User: How does this 82-residue minibinder sit on its target, a peptidase C39-like domain-containing protein from Bacillales?

Target: MFQYAVPDTVPPIAQPYTMACWATVLTSMVSWRKSASYTIEDVMDLAGPKYREIYEKNTGLYPADTPELLQSIGLVAEPPMNYSSEGWLNLLQTYGPLWVTIAPDPDKPWSMHAIIITGIRSDDTVEGIYFTFIDPADGLVKEITISEMIKLFEAVAGLEQVIIQVCHFPAAGS

Starting design: MSDTPYDGLTPEERALAERLLREVGERNRERGSPSPSFADVLDDVLAYVDRPDSGLTSEASKALARRAVALMRENLKNVPIV

The predicted pose of the binder on its target:
């Protein structure tokens, strides 16, 4: 049995536009890191005029544009891999909240969505491992089993292009 | 506004593509097949187009389906996070 939640509240924010999950997730993460409430516009201005325009035009964040965005904000990406429950716990404990890209409908892998994983727990059963996450689609804190999360996470591999799926701040003292 | 994967399809092409994708998906689930990559799904659609049970009886209707698949394959080379 284990339970971990990132320290301090990651503020949940509902995305104002249909293709704005990336900007919304980033805003919640920056607000957590800096211990202050930021607007999406504030964080897009920090990211730069290119990203402010992508957000305002509601065109979505393409894979080619993602590395520069991460660098501008100070996020780092994990290599493309799968994780055990212990691996996920270690990421959360080391780095705090995790931007995670999934396909919420596994039959439509092209419909990618970003969420924030903020916690993981076990109820001592084989299948009883759960993530807590913020879904910017509605701004709600939700829970999902590890088997369902892995299904949505791995469905992105159906696209055959390499997608950055896990992003976070560097560890303290880095 | 982008409607990936259907960008550049006519309404007729899109309706046909959506039908073929649904029918292939149903057939694959009934067989218990592994979830393929989407490229594998589009290959399955192309194979299905030539089968009599697809309902595509003319070369014009098959050409329409093949054009739709080719466009979808191009559109899916670079998709956004939404």
């Amino acid at each position: 049995m284990f339970q971990y939640a990132v320290p301090d509240t990651v503020p949940p924010i509902a995305q104002p536009y249909t293709m704005a999950c990336w900007a919304t997730v980033l805003t919640s993460m920056v607000s957590w890191r800096k211990s202050a409430s930021y607007t999406i516009e504030d964080v897009m201005d920090l990211a730069g005029p290119k990203y402010r325009e992508i957000y305002e035009k509601n065109t979505g964040l393409y894979p080619a544009d993602t590395p520069e965005l991460l660098q501008s904000i100070g996020l780092v990406a994990e290599p493309p891999m799968n994780y055990s429950s212990e691996g996920w716990l270690n990421l959360l404990q080391t780095y705090g909240p995790l931007w995670v890209t999934i396909a919420p409908d596994p039959d439509k892998p092209w419909s990618m969505h970003a969420i924030i994983i903020t916690g993981i727990r076990s109820d001592d059963t084989v299948e009883g491992i759960y993530f807590t996450f913020i879904d910017p689609a509605d701004g709600l804190v939700k829970e999902i089993t590890i088997s369902e999360m892995i299904k949505l996470f791995e469905a992105v591999a159906g696209l055959e292009q390499v997608i950055i799926q896990v992003c976070h701040f560097p560890a303290a003292g880095s | 506004m982008s409607d990936t994967p259907y960008d550049g399809l006519t309404p007729e092409e899109r309706a046909l593509a959506e039908r073929l994708l649904r029918e292939v998906g149903e057939r694959n689930r009934e067989r218990g097949s592994p979830s393929p990559s989407f490229a594998d799904v589009l290959d399955d659609v192309l194979a299905y187009v030539d089968r009599p049970d697809s309902g595509l009886t003319s070369e014009a209707s098959k050409a329409l389906a093949r054009r739709a698949v080719a466009l979808m394959r191009e559109n899916l080379k670079n998709v956004p996070i939404v």

Advisor: The structures and all changes in binding are predictions, not measurements. The binder's tail, N78 to V82, lies along the target. Its I81 forms a backbone hydrogen bond with target L61, and its V82 does the same with target C21 and M112. Binder P5, F38 and L76 gather around W110 in a target loop, while binder R29 forms a salt bridge with target D107.

User: What does T4Y/I81F do to the binder?

Advisor: T4 grazes target W110, and the I81 side chain rests against target T101, M112 and H113. The pair is expected to hurt, and no reliable pose emerges. A rigid phenyl ring may not fit where isoleucine sits, though either change could be responsible.

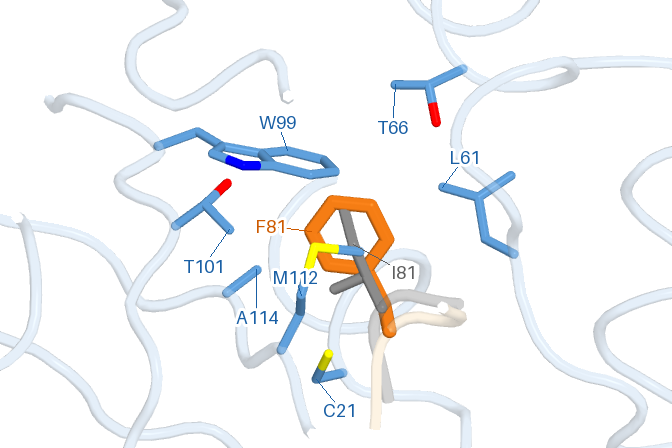
Binder change I81F near target L61, T101 and M112, with the old side chain gray, the new one orange and target residues blue. In every panel, a dashed line is a polar contact in that particular model; the description keeps to bonds found in a majority of the models.

User: What about V79P/V82H?

Advisor: V79 touches target M112 and L159. V82 touches target M19, and its backbone bonds to target Q15, C21 and M112. This design is predicted to destabilize the complex, and its placement is uncertain. Proline restricts the backbone and might bend the tail out of line, but histidine may contribute too.

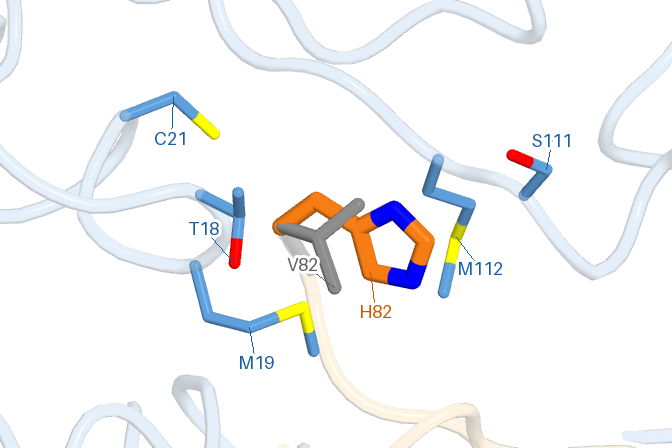
V82H beside target M19, C21 and M112.

User: And F38Y/P80I?

Advisor: F38 lies against target P109 and W110 and shares a backbone hydrogen bond with target G158. P80 nestles against target M19, G60 and Y62. The changes are predicted to diminish binding. With no dependable pose, I can only suggest that the added hydroxyl suits a nonpolar contact poorly, or that the tail misses proline's rigidity.

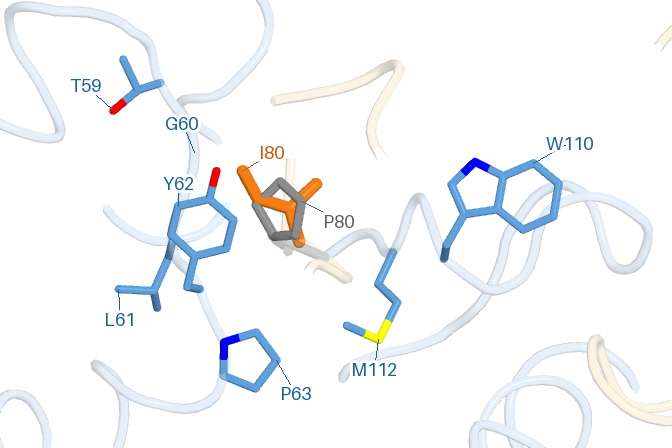
P80I near target G60, L61 and Y62.

User: How does K77Q/P80F fare?

Advisor: The K77 backbone bonds to target Q161, and P80 sits on target M19, G60 and Y62. This pair is expected to reduce affinity, so the starting design remains the current lead. The pose is again unresolved. Both designs that remove P80 suffer, hinting that its compact ring matters.

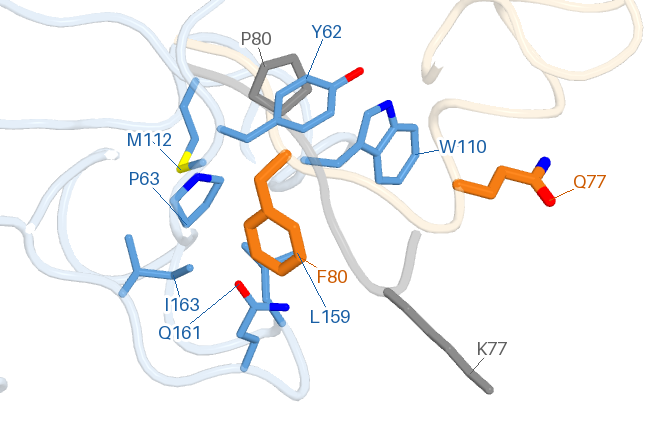
P80F and K77Q with target Y62, M112 and Q161.

User: What happens with P5F/G25N?

Advisor: P5 touches target W110, while G25 has no consistent partner. The combination is predicted to boost binding and becomes the current lead. F5 stays against target W110, N25 reaches target D107, and binder L76 shifts from target W110 to L159. Phenylalanine probably offers tryptophan a broader surface, and asparagine gives aspartate a polar neighbor, but their effects cannot be separated.

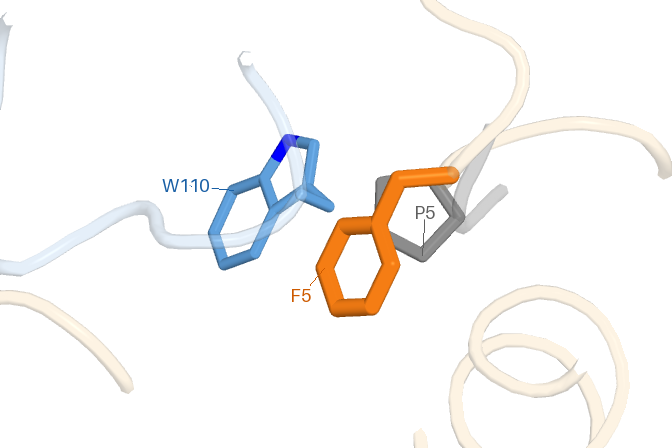
P5F beside target W110.

User: On that background, what does L76Y/V82L do?

Advisor: L76 touches target L159 and bonds through its backbone to target Q161. V82 still contacts target Q15, M19, C21 and M112. This design is predicted to be damaging. Y76 adds a hydrogen bond to target E160. L82 settles among target residues including W22, L61 and W99, trading its earlier backbone bonds for one to L61, while binder V79 leaves target L159. The new packing may not repay the disturbance to the tail.

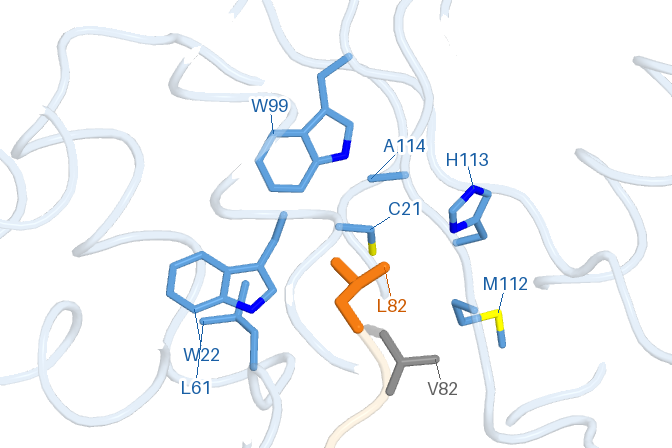
V82L among target W22, L61, W99 and H113.

User: What about V79L/V82K?

Advisor: In the current lead, V79 touches target W110 and L159, while V82 rests on target M19 with its original backbone bonds. These changes are expected to enhance affinity, and both carry forward. L79 keeps the same partners. K82 retains target M19 and the bonds to C21 and M112, loses the one to Q15, and gains a hydrogen bond to target S111. Leucine may fill its nonpolar site more fully, while lysine may add a polar contact without dislodging the tail.

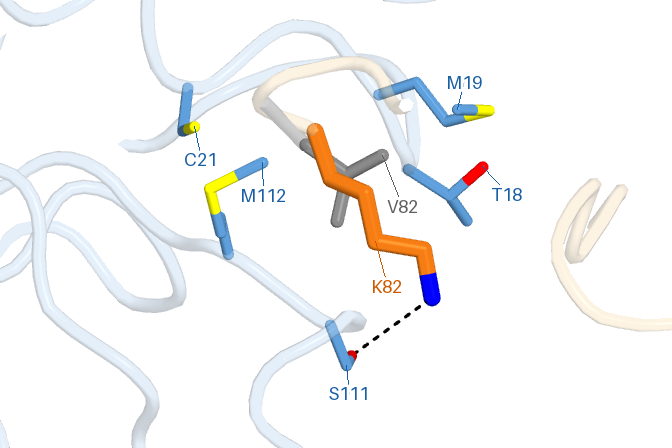
V82K near target M19, C21, S111 and M112.

User: And L21K/K82H?

Advisor: Binder L21 only brushes target W110, and K82 engages target M19, C21, S111 and M112. The pair is expected to hurt badly, leaving no trustworthy pose. Histidine at 82 now appears in two unfavorable designs, although putting a charge in place of leucine could also unsettle the binder's first helix.

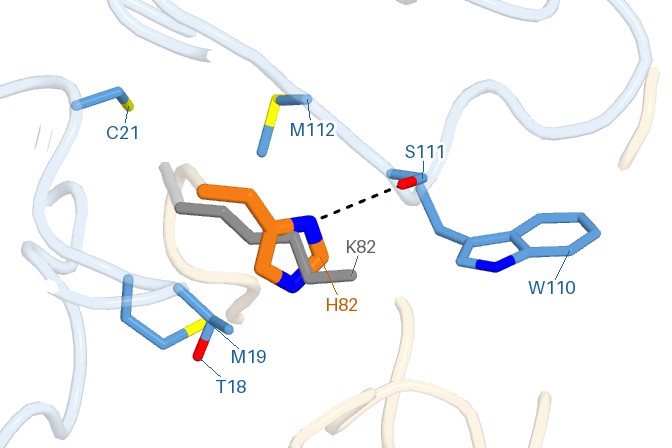
K82H beside target M19, S111 and M112.

User: What does N25R/P80R do?

Advisor: N25 touches target D107, and P80 lies on target M19, G60 and Y62. The design is predicted to destabilize the complex severely. Yet R25 forms a salt bridge with target D107, and R80 bonds to the backbone of target T59. Meanwhile, binder I81 loses target T101 and binder K82 loses its bond to target S111. A less well seated tail may outweigh the new polar contacts.

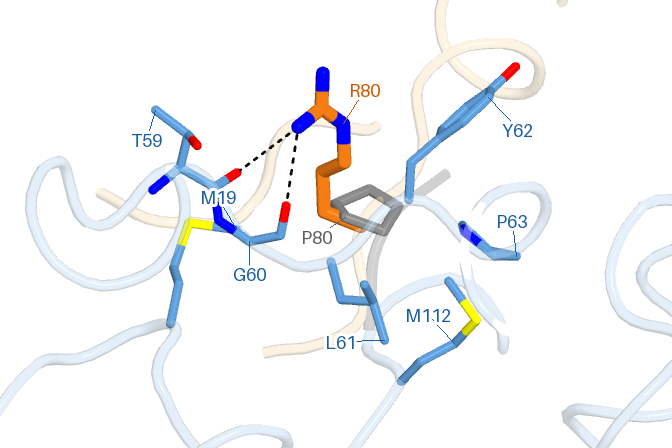
P80R with target M19, T59, G60 and Y62.

User: How about T4F/I81G?

Advisor: T4 now lightly touches target Y62. I81 rests on target T101 and has its backbone bond to target L61. Together the changes are expected to reduce affinity sharply. F4 reaches target M19, while G81 keeps the backbone bond but loses the packing, and binder L79 leaves target L159. Glycine probably opens a gap and loosens the tail, suggesting that the backbone bond alone is insufficient.

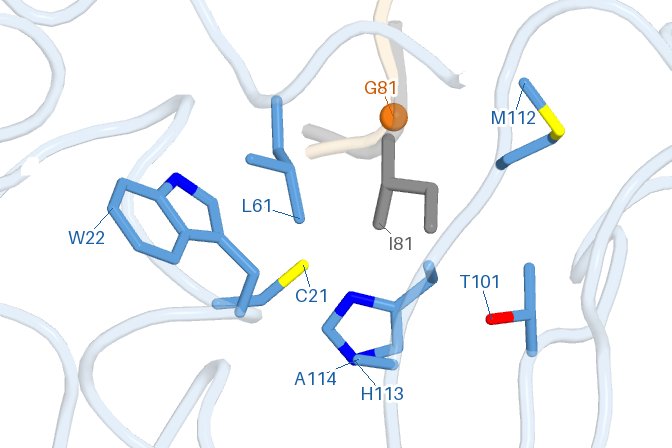
I81G near target L61, T101 and M112.

User: What happens with L79W/I81F?

Advisor: L79 sits against target W110 and L159, and I81 against target T101. This combination is predicted to be highly damaging, and the binder cannot be placed reliably. Two large rings may crowd the tail. I81F has now fared poorly with two different partners, which casts suspicion on it without isolating it.

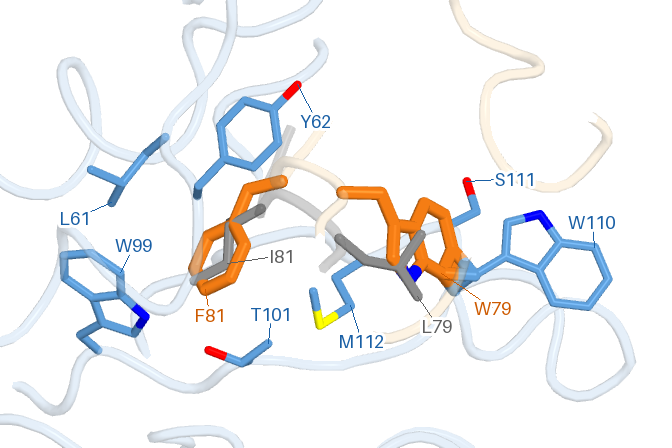
I81F and L79W with target L61, T101 and W110.

User: And D3Y/N78V?

Advisor: D3 hydrogen-bonds to target W110, and N78 leans on target Y62. The changes are predicted to diminish binding greatly. The binder adopts a different pose, with Y3 against target residues including V10, T118 and I134, and V78 against target S35, A36 and S37. The old polar residues may help position the binder, but contacts at another site cannot show which matters.

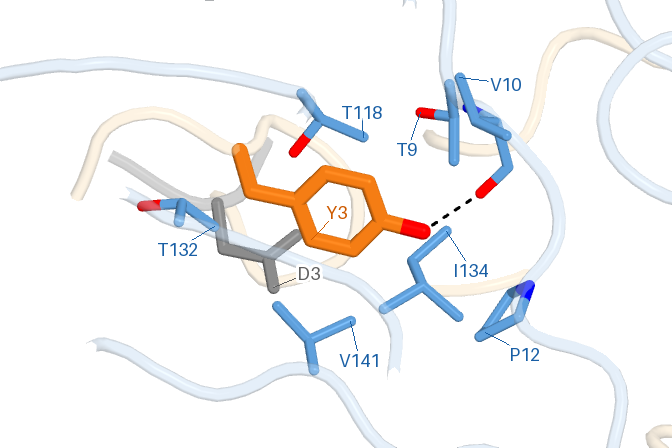
D3Y near target V10, T118 and I134, with the old binder laid onto the new pose.

User: What about F5I/L76I?

Advisor: F5 rests on target W110, while L76 now only skims target L159 and Q161. The pair is predicted to be tolerated, with essentially no change, so the current lead stays. I5 still touches target W110, though binder Y6 loses that contact, and the I76 backbone bonds to target Q161. Position 5 may need nonpolar bulk more than an aromatic ring.

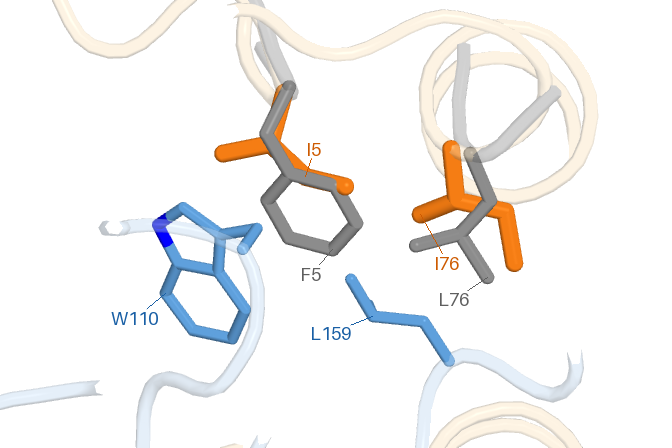
L76I and F5I with target W110 and L159.

User: How does F38L/I81K fare?

Advisor: F38 contacts target P109, W110 and G158, and I81 contacts target L61 and T101. This design is expected to hurt substantially and yields no convincing pose. Lysine may bring a charge into largely nonpolar surroundings, and leucine may cover the target loop less well than phenylalanine.

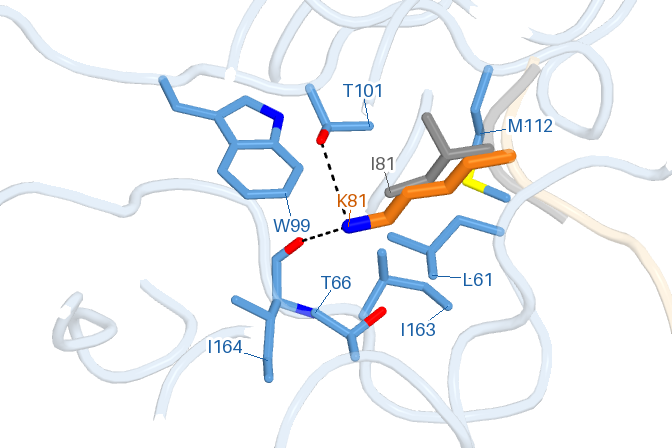
I81K among target L61, W99, T101 and M112.

User: What does A39R/K82E do?

Advisor: A39 touches target E160. K82 lies on target M19 and bonds to target C21, S111 and M112. The changes are expected to leave affinity about the same, and neither is kept. R39 makes only glancing contact with target E160. E82 preserves lysine's contacts and adds a backbone bond to target A20. Since either charge is accommodated, backbone placement probably matters more here.

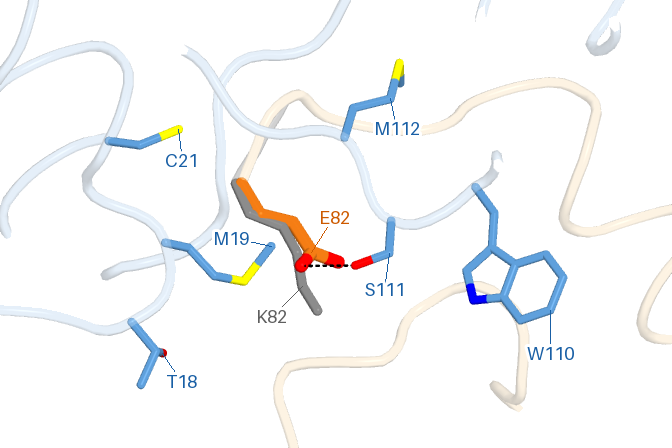
K82E beside target M19, C21, S111 and M112.

User: And Y6F/S37T?

Advisor: Y6 lies against target W110, and binder S37 touches and hydrogen-bonds to target E160. This design is predicted to stabilize the complex and becomes the current lead. F6 stays on target W110, where binder L21 now also packs. T37 gives up target E160 and just grazes target G158. Removing tyrosine's hydroxyl may tighten the nonpolar cluster, though threonine could contribute as well.

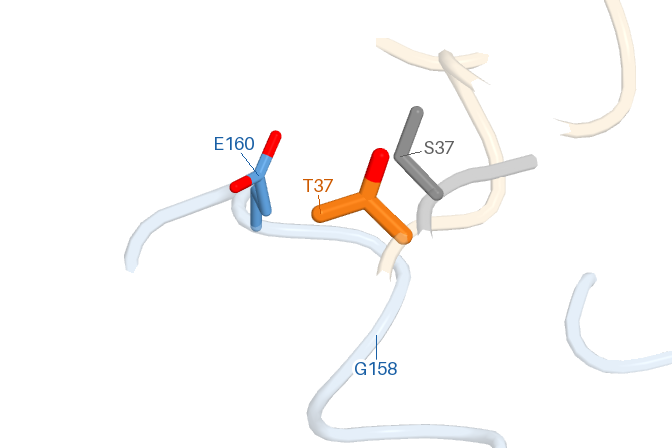
S37T near target G158 and E160.

User: What about F6H/L79E?

Advisor: F6 and L79 both touch target W110, and L79 also meets target L159. The pair is predicted to diminish binding steeply, so the current lead stands. No reliable pose is available, but polar or charged side chains are plausibly poor partners for this hydrophobic patch.

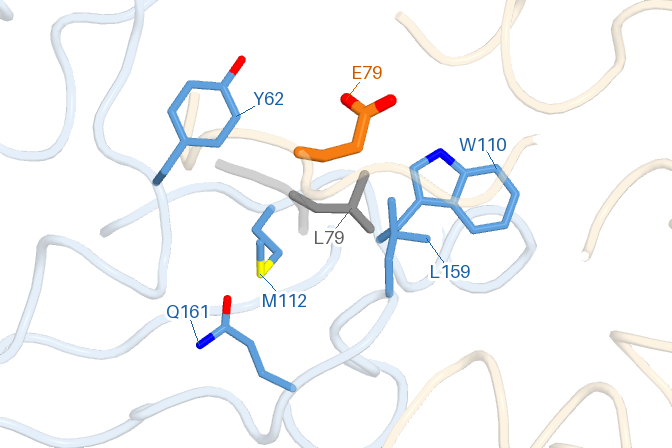
L79E with target W110, M112 and L159.

User: Which design comes out best overall?

Advisor: The one carrying P5F/Y6F/G25N/S37T/V79L/V82K. It is predicted to bind far better than the starting design, with a confidently modelled interface.

Its sequence is: MSDTFFDGLTPEERALAERLLREVNERNRERGSPSPTFADVLDDVLAYVDRPDSGLTSEASKALARRAVALMRENLKNLPIK

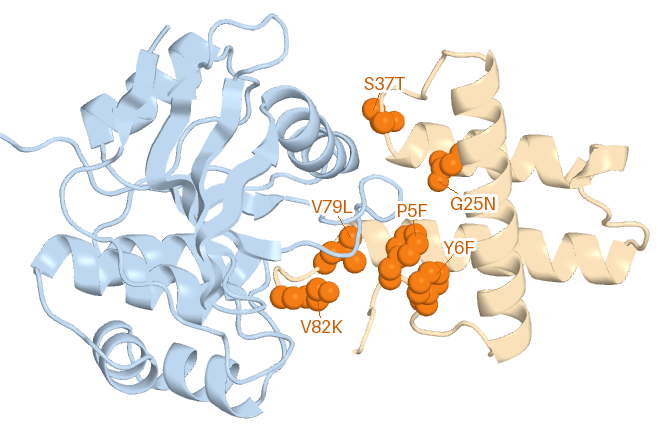
The whole final complex, with the target pale blue, the binder pale orange and side chains that differ from the start as orange spheres.

User: So what does this target want from a binder?

Advisor: The changes come in pairs, so preferences at single positions are inferences. The predictions favor a nonpolar cluster around target W110, built from binder F5, F6, L21, F38 and L79, with isoleucine also tolerated at 5. Beside it, binder N25 and R29 supply polar partners for target D107.

They also favor a tail whose backbone bonds to target L61, C21 and M112. Along that tail, they prefer leucine at 79, proline at 80, isoleucine at 81 against target T101, and a flexible polar residue such as lysine or glutamate at 82, bonding to target S111.

They argue against replacing binder F38 or P80, putting an aromatic ring or a charge at 79 or 81, trimming 81 to glycine, or using histidine or leucine at 82. Extra contacts appear to be worth little when they come at the cost of the tail's seating.